# Nanobody design against an anti-sigma factor antagonist

The target is an anti-sigma factor antagonist from the Bacteroidota/Chlorobiota group.

Target sequence: MAVKTSTLDGGVGLIEVKGSLAGGEETDQLRRAVAGFADRNYDKLIVDLSGVTYMNSTAIGVLVGAHTSYTRKGWKVKLTGLNKNIDSIFVITKLSLVFDVHDSLDEAKVSFT

Starting nanobody sequence: QVQLVESGGGSVQAGGSLRLSCVASGDISSLKIVGWFRQAPGKEREGVAALRLSLGNTYYADSVKGRFTVSLDNAKNTVYLQMNSLKPEDTALYYCAAKVRLTGYYLDPEEYDYWGQGTQVTVSA

A model of the two together, with the target as the first chain:
Amino acid sequence: MAVKTSTLDGGVGLIEVKGSLAGGEETDQLRRAVAGFADRNYDKLIVDLSGVTYMNSTAIGVLVGAHTSYTRKGWKVKLTGLNKNIDSIFVITKLSLVFDVHDSLDEAKVSFT
Amino acid sequence: QVQLVESGGGSVQAGGSLRLSCVASGDISSLKIVGWFRQAPGKEREGVAALRLSLGNTYYADSVKGRFTVSLDNAKNTVYLQMNSLKPEDTALYYCAAKVRLTGYYLDPEEYDYWGQGTQVTVSA
Repeated sequence: MAVKTSTLDGGVGLIEVKGSLAGGEETDQLRRAVAGFADRNYDKLIVDLSGVTYMNSTAIGVLVGAHTSYTRKGWKVKLTGLNKNIDSIFVITKLSLVFDVHDSLDEAKVSFT
Repeated sequence: QVQLVESGGGSVQAGGSLRLSCVASGDISSLKIVGWFRQAPGKEREGVAALRLSLGNTYYADSVKGRFTVSLDNAKNTVYLQMNSLKPEDTALYYCAAKVRLTGYYLDPEEYDYWGQGTQVTVSA
């Protein structure tokens, strides 16, 4: 399973992603996980990408869509665990200006408090 | 609070090399990115290089790419800027700066939270 969902203290949704997000079933699982937390009115979401080796534009689009949808509602999405290659892509494409990125899950959790 | 202290500036002839040091002290566990900036007389402060501390990624302004290298010595809490093939155009007051957020452009001085006092680099023809 490429995508695992759970909940954290304080009403925070957690999505843990592993492997390659190349637009197939794994990317659909991510999209559904985001929608599932939104349907349950979780206004705080962490997407942990520490297990992700690769992302294509479709997968990035899912994250952008989640950010846009959450921001429209006054809700928050935080990303964590980018590897070197994905961090470079986010900087080059200016996505580092958009997303609230943290180095670790622990730092992302603390940032809500 | 965080203190940043630069050293290693000086005068050198064109084509020469210098290595700048930035020693960080205080509550440094919050720092995410260390950047080098410079300001020549009559010009605005500009980004030179940046280091993402946890991942080790480095980023450079086009004007210094291939000539300057940023590195970290974790044991000494020190970030270095190795400047090779120096040109008169590199003459400036060089600043070390640090930011606590990963959001933002790494070479934008407006994104940085802590600043050193600067060290002068002068490159003669």

All structures and binding effects described here are computed predictions, not experimental measurements.

Round 1. S30R+L102Y changes binder Ser30 in CDR1, which has no lasting target contact, and Leu102 in CDR3, which rests on target strand residues Val101 and His102. The pair is disfavored by the calculation. The variant cannot be placed reliably, so no contacts show which swap is responsible.

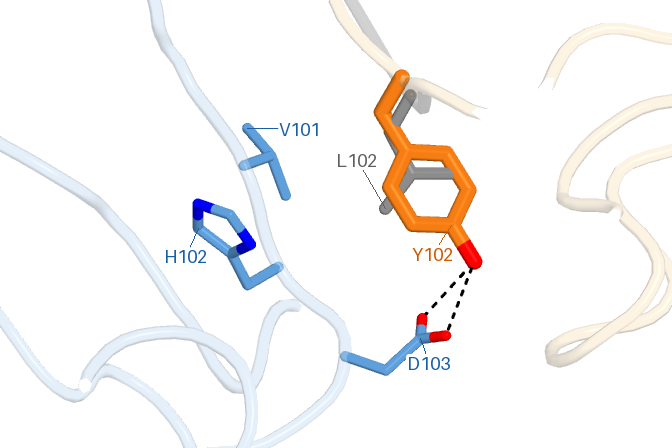
L102Y near target Val101, His102 and Asp103, with the old side chain gray, the new one orange and target residues blue. In every panel, a dashed line is a polar contact in that particular model; the text goes by what most predictions agree on, which may be fewer bonds.

Round 2. S54D replaces a CDR2 serine that hydrogen-bonds to target Asp103. Predicted binding is sharply reduced. No dependable complex emerges, probably because a neutral hydrogen-bond partner has become a carboxylate facing another carboxylate.

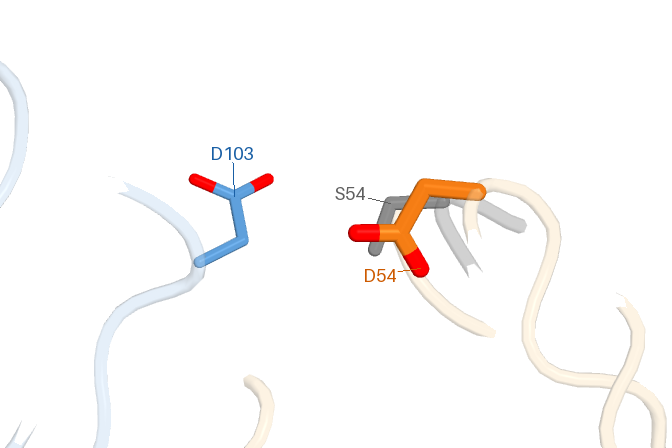
S54D beside target Asp103.

Round 3. R52Y+Y106W alters binder Arg52 in CDR2, salt-bridged to target Asp87 and Asp103, and Tyr106 in CDR3, which lies against target Val91. The calculation strongly disfavors the pair, and the binding mode becomes uncertain. Losing the positive charge between two aspartates is a plausible cause, though the larger tryptophan may contribute.

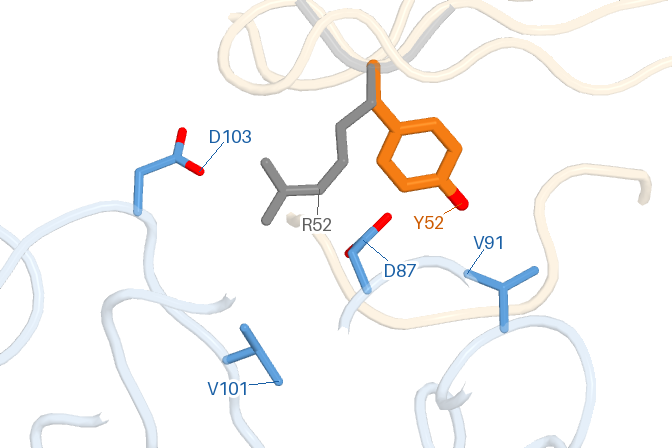
R52Y overlaid on the baseline pose, with target Asp87, Val91, Val101 and Asp103.

Round 4. S54K+G104L replaces binder Ser54, the partner of target Asp103, and Gly104 in CDR3, which shares a main-chain hydrogen bond with target Ser96. This is predicted to impair binding severely. There is no trustworthy arrangement to inspect, but either longer side chain could crowd a site suited to a small one.

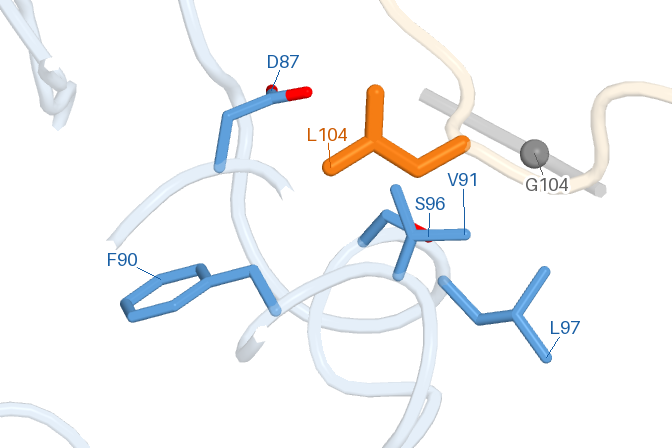
G104L overlaid on the baseline pose, near target Val91, Ser96 and Leu97.

Round 5. G104P changes only the glycine bonded to target Ser96. Predicted binding is reduced. The proline touches target Ser96 and Leu97, and binder Tyr105 also meets that leucine, but the main-chain hydrogen bond disappears. Binder Leu55 lets go of target Lys84, and binder Lys32 loses its packing against target Asp103. The added nonpolar contact apparently cannot replace the close backbone fit that glycine allows.

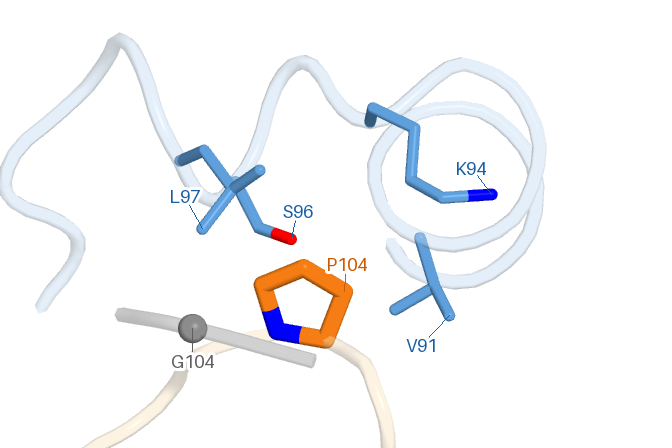
G104P with target Val91, Lys94, Ser96 and Leu97.

Round 6. N57V+G104Y pairs another swap of that glycine with one at binder Asn57 in CDR2, which hydrogen-bonds to target Asp87, Ser88 and the Lys84 backbone. The combination is heavily disfavored by the calculation and has no settled placement. Valine cannot make asparagine's side-chain hydrogen bonds, and tyrosine may not fit where glycine sits.

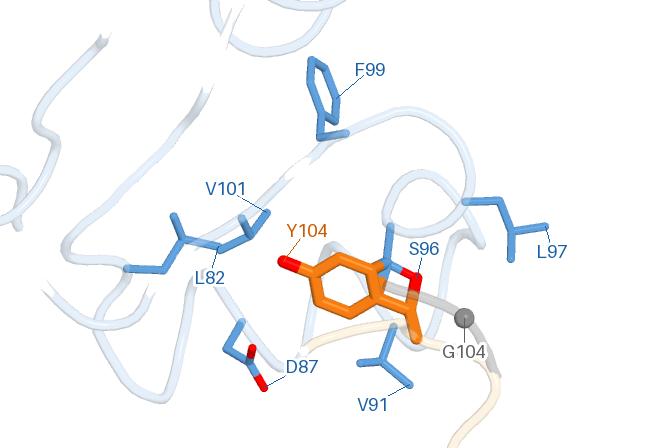
G104Y near target Val91, Ser96, Leu97 and Phe99.

Round 7. L55E+T103I changes binder Leu55 in CDR2, lying against target Lys84 and Asp87, and Thr103 in CDR3, hydrogen-bonded to the target Phe99 backbone. Predicted binding is greatly reduced, and the contacts are unresolved. Glutamate may be repelled by target Asp87, while isoleucine has no hydroxyl to offer the backbone.

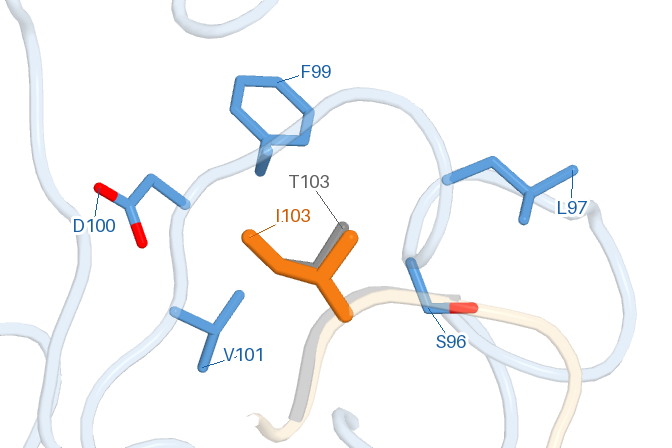
T103I overlaid on the baseline pose, near target Phe99, Asp100 and Val101.

Round 8. R52K+L102Y replaces the arginine bridging target Asp87 and Asp103 and the leucine on target Val101 and His102. The swaps are predicted to impair binding markedly, and no reliable complex forms. Lysine keeps the charge but may not span both acids as a guanidinium group does. The tyrosine, also present in round 1, could share the blame.

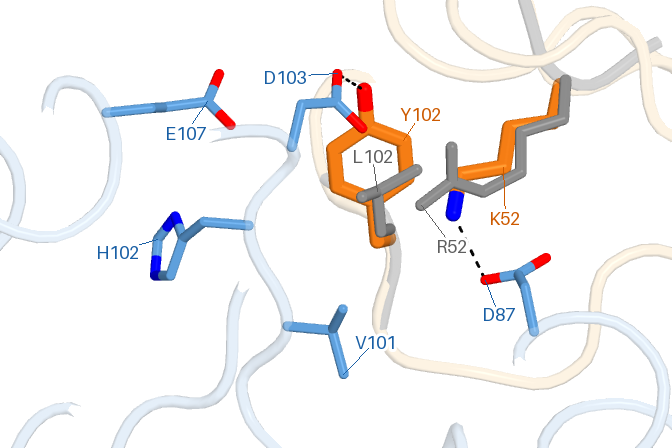
R52K+L102Y with target Asp87, Val101, His102 and Asp103.

Round 9. L102I exchanges that same leucine, on target Val101 and His102, for its isomer. Predicted binding is improved, and this becomes the baseline. Binder Ile102 keeps both contacts and adds target Asp103, although binder Leu55 loses its backbone hydrogen bond to target Lys84. Branching nearer the main chain seems to fit this end of the strand better.

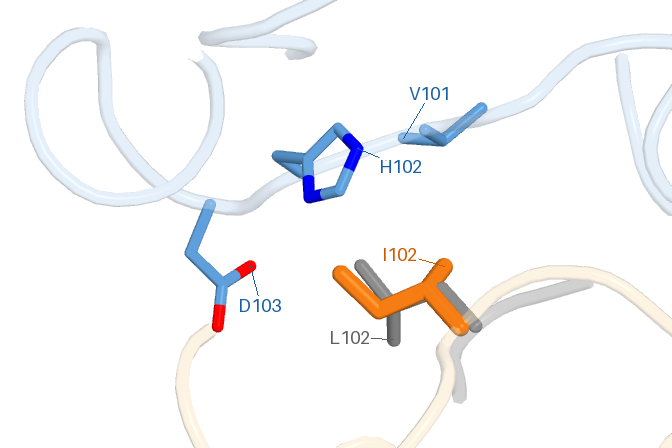
L102I against target Val101, His102 and Asp103.

Round 10. N57R+Y59R changes two CDR2 residues that hydrogen-bond to target Asp87. Binder Asn57 also engages target Lys84, and binder Tyr59 leans on target Val91. The calculation strongly disfavors the pair and finds no convincing placement. Despite the nearby acid, two long cations may fit poorly against this helix, which carries its own lysine.

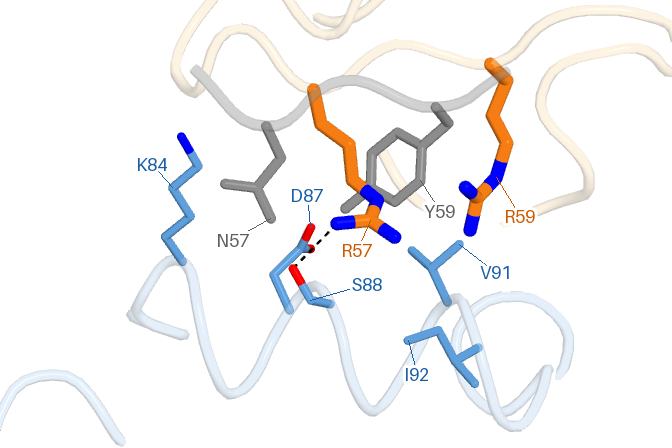
N57R+Y59R with target Lys84, Asp87, Ser88 and Val91.

Round 11. K32Y+Y106Q replaces the CDR1 lysine salt-bridged to target Asp103 and Glu107, and the CDR3 tyrosine on target Val91. Predicted binding is much reduced, with the geometry left in doubt. The cost could come from removing the charge, from setting a polar amide against valine, or from both.

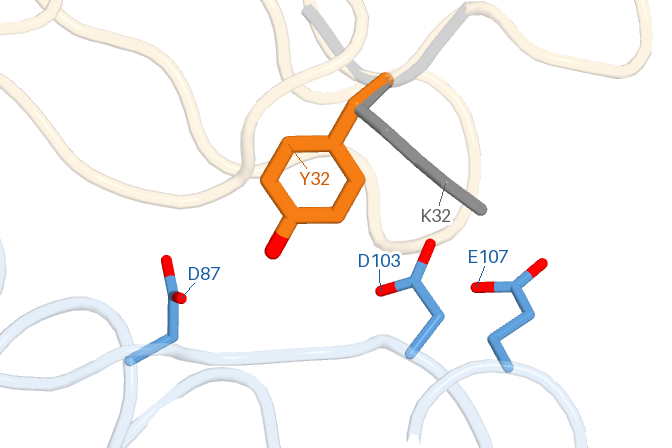
K32Y overlaid on the baseline pose, with target Asp87, Asp103 and Glu107.

Round 12. L55I reshapes a leucine that, in the current baseline, touches target Asn83, Lys84 and Asp87. The swap is predicted to impair binding. Isoleucine keeps the latter two contacts but misses Asn83, while binder Gly104 gains a hydrogen bond to target Ser96. Leucine's more distant branch may cover this surface better.

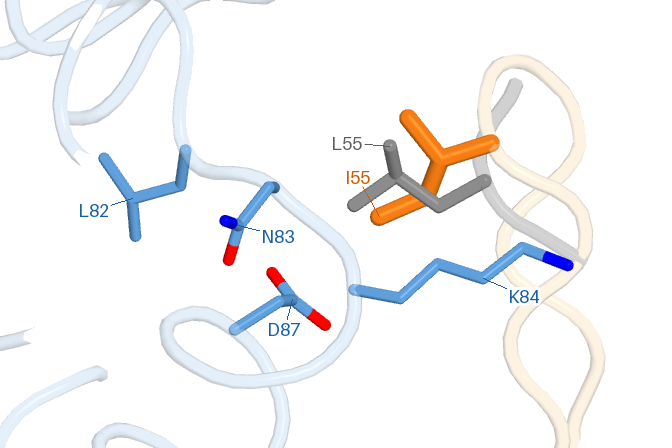
L55I with target Leu82, Asn83, Lys84 and Asp87.

Round 13. G104D+Y105F changes the glycine bonded to target Ser96 and its neighbor Tyr105, which only grazes target Leu97. The pair is strongly disfavored by the calculation, leaving no dependable contacts. Another side chain at the glycine position is the likelier problem, though the lost tyrosine hydroxyl is not tested separately.

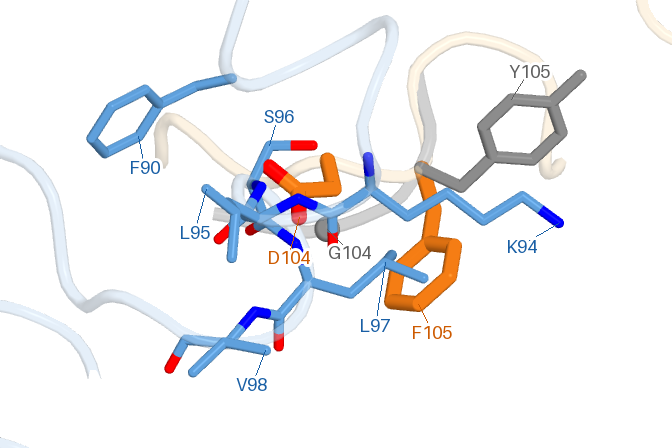
G104D+Y105F overlaid on the baseline pose, near target Lys94, Ser96 and Leu97.

Round 14. Y59W replaces the tyrosine that hydrogen-bonds to target Asp87 and contacts Val91. Predicted binding is reduced. Tryptophan stays on Val91 without the Asp87 bond, and binder Gly104 adds a hydrogen bond to target Ser96. The bulkier indole may sit less well against the helix, offering little in return for the hydroxyl.

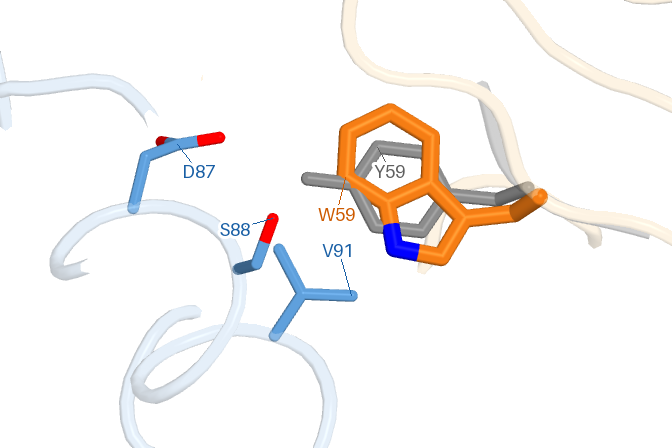
Y59W with target Asp87, Ser88 and Val91.

Round 15. T103S+Y106V shrinks binder Thr103, now hydrogen-bonded to the target backbone at Phe99 and Val101, and binder Tyr106, on target Val91. The calculation favors the pair, and both swaps join the baseline. Serine and valine preserve those contacts, while binder Tyr59 and Tyr105 gain packing against target Ser88 and Lys94, respectively. Smaller side chains may let the loops settle closer, but neither swap can be credited alone.

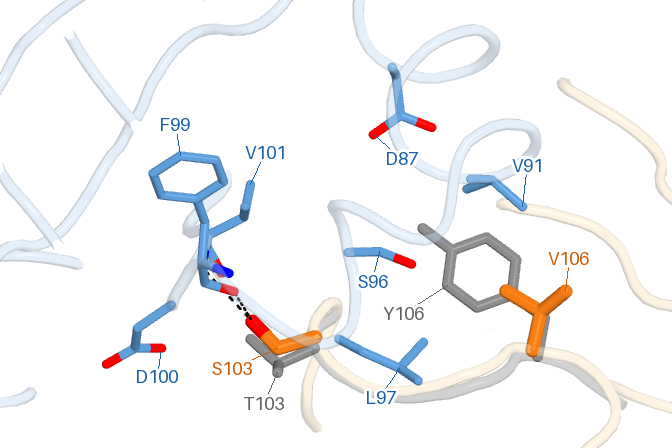
T103S+Y106V near target Val91, Ser96, Phe99 and Val101.

Round 16. Y59F+E111Y changes binder Tyr59, which hydrogen-bonds to target Asp87 and rests on Ser88 and Val91, and Glu111 in CDR3, which has no persistent target contact. The pair is predicted to improve binding and is carried forward. Binder Phe59 keeps the packing without the hydrogen bond, and Tyr111 reaches target Leu97. Binder Asn57 trades its bond to the target Lys84 backbone for bonds to Asp87 and Ser88. Binder Arg52 gains packing against target Asp87, while binder Lys32 loses packing against target Asp103 but keeps its salt bridges. The new hydrophobic contact and the rearranged polar network may both help.

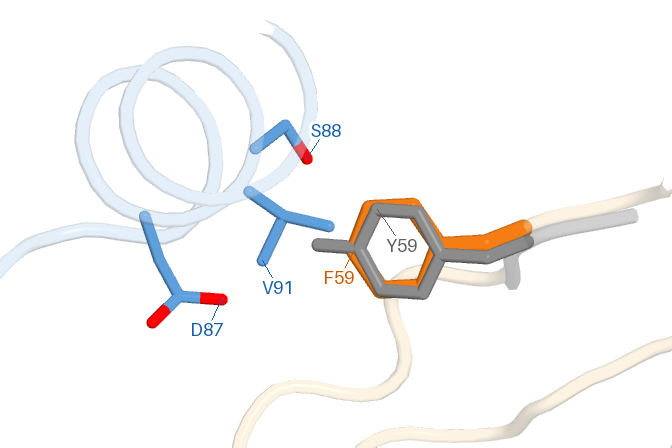
Y59F with target Asp87, Ser88 and Val91.

The best design overall carries Y59F+L102I+T103S+Y106V+E111Y. Its predicted binding is greatly improved over the start, and its interface is modelled with confidence.

Final nanobody sequence: QVQLVESGGGSVQAGGSLRLSCVASGDISSLKIVGWFRQAPGKEREGVAALRLSLGNTFYADSVKGRFTVSLDNAKNTVYLQMNSLKPEDTALYYCAAKVRISGYVLDPEYYDYWGQGTQVTVSA

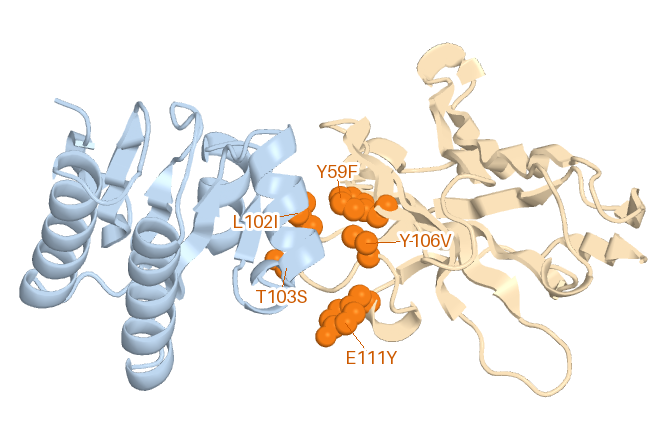
The final complex, with the target pale blue, the binder pale orange and side chains that differ from the start as orange spheres.

The predictions favor a binder that meets the target's acidic Asp87, Asp103 and Glu107 with positive charge from Lys32 and Arg52 and compact hydrogen-bond donors at Ser54 and Asn57. In CDR3, they favor a small hydroxyl side chain at 103 and glycine at 104, both bonding to the target backbone.

Around these polar contacts, the preferred packing depends on shape: leucine at binder position 55 but isoleucine at 102. Binder Phe59 and Val106 cover target Val91, while binder Tyr105 and Tyr111 cover the target's Lys94 and Leu97 patch. The choices at 59, 103, 106 and 111 are supported only as paired swaps.

Single swaps argue against aspartate at binder position 54, tryptophan at 59 and proline at 104. Paired swaps suggest, less directly, avoiding other side chains at 104, tyrosine at 102, and replacements for Lys32, Arg52 or Asn57.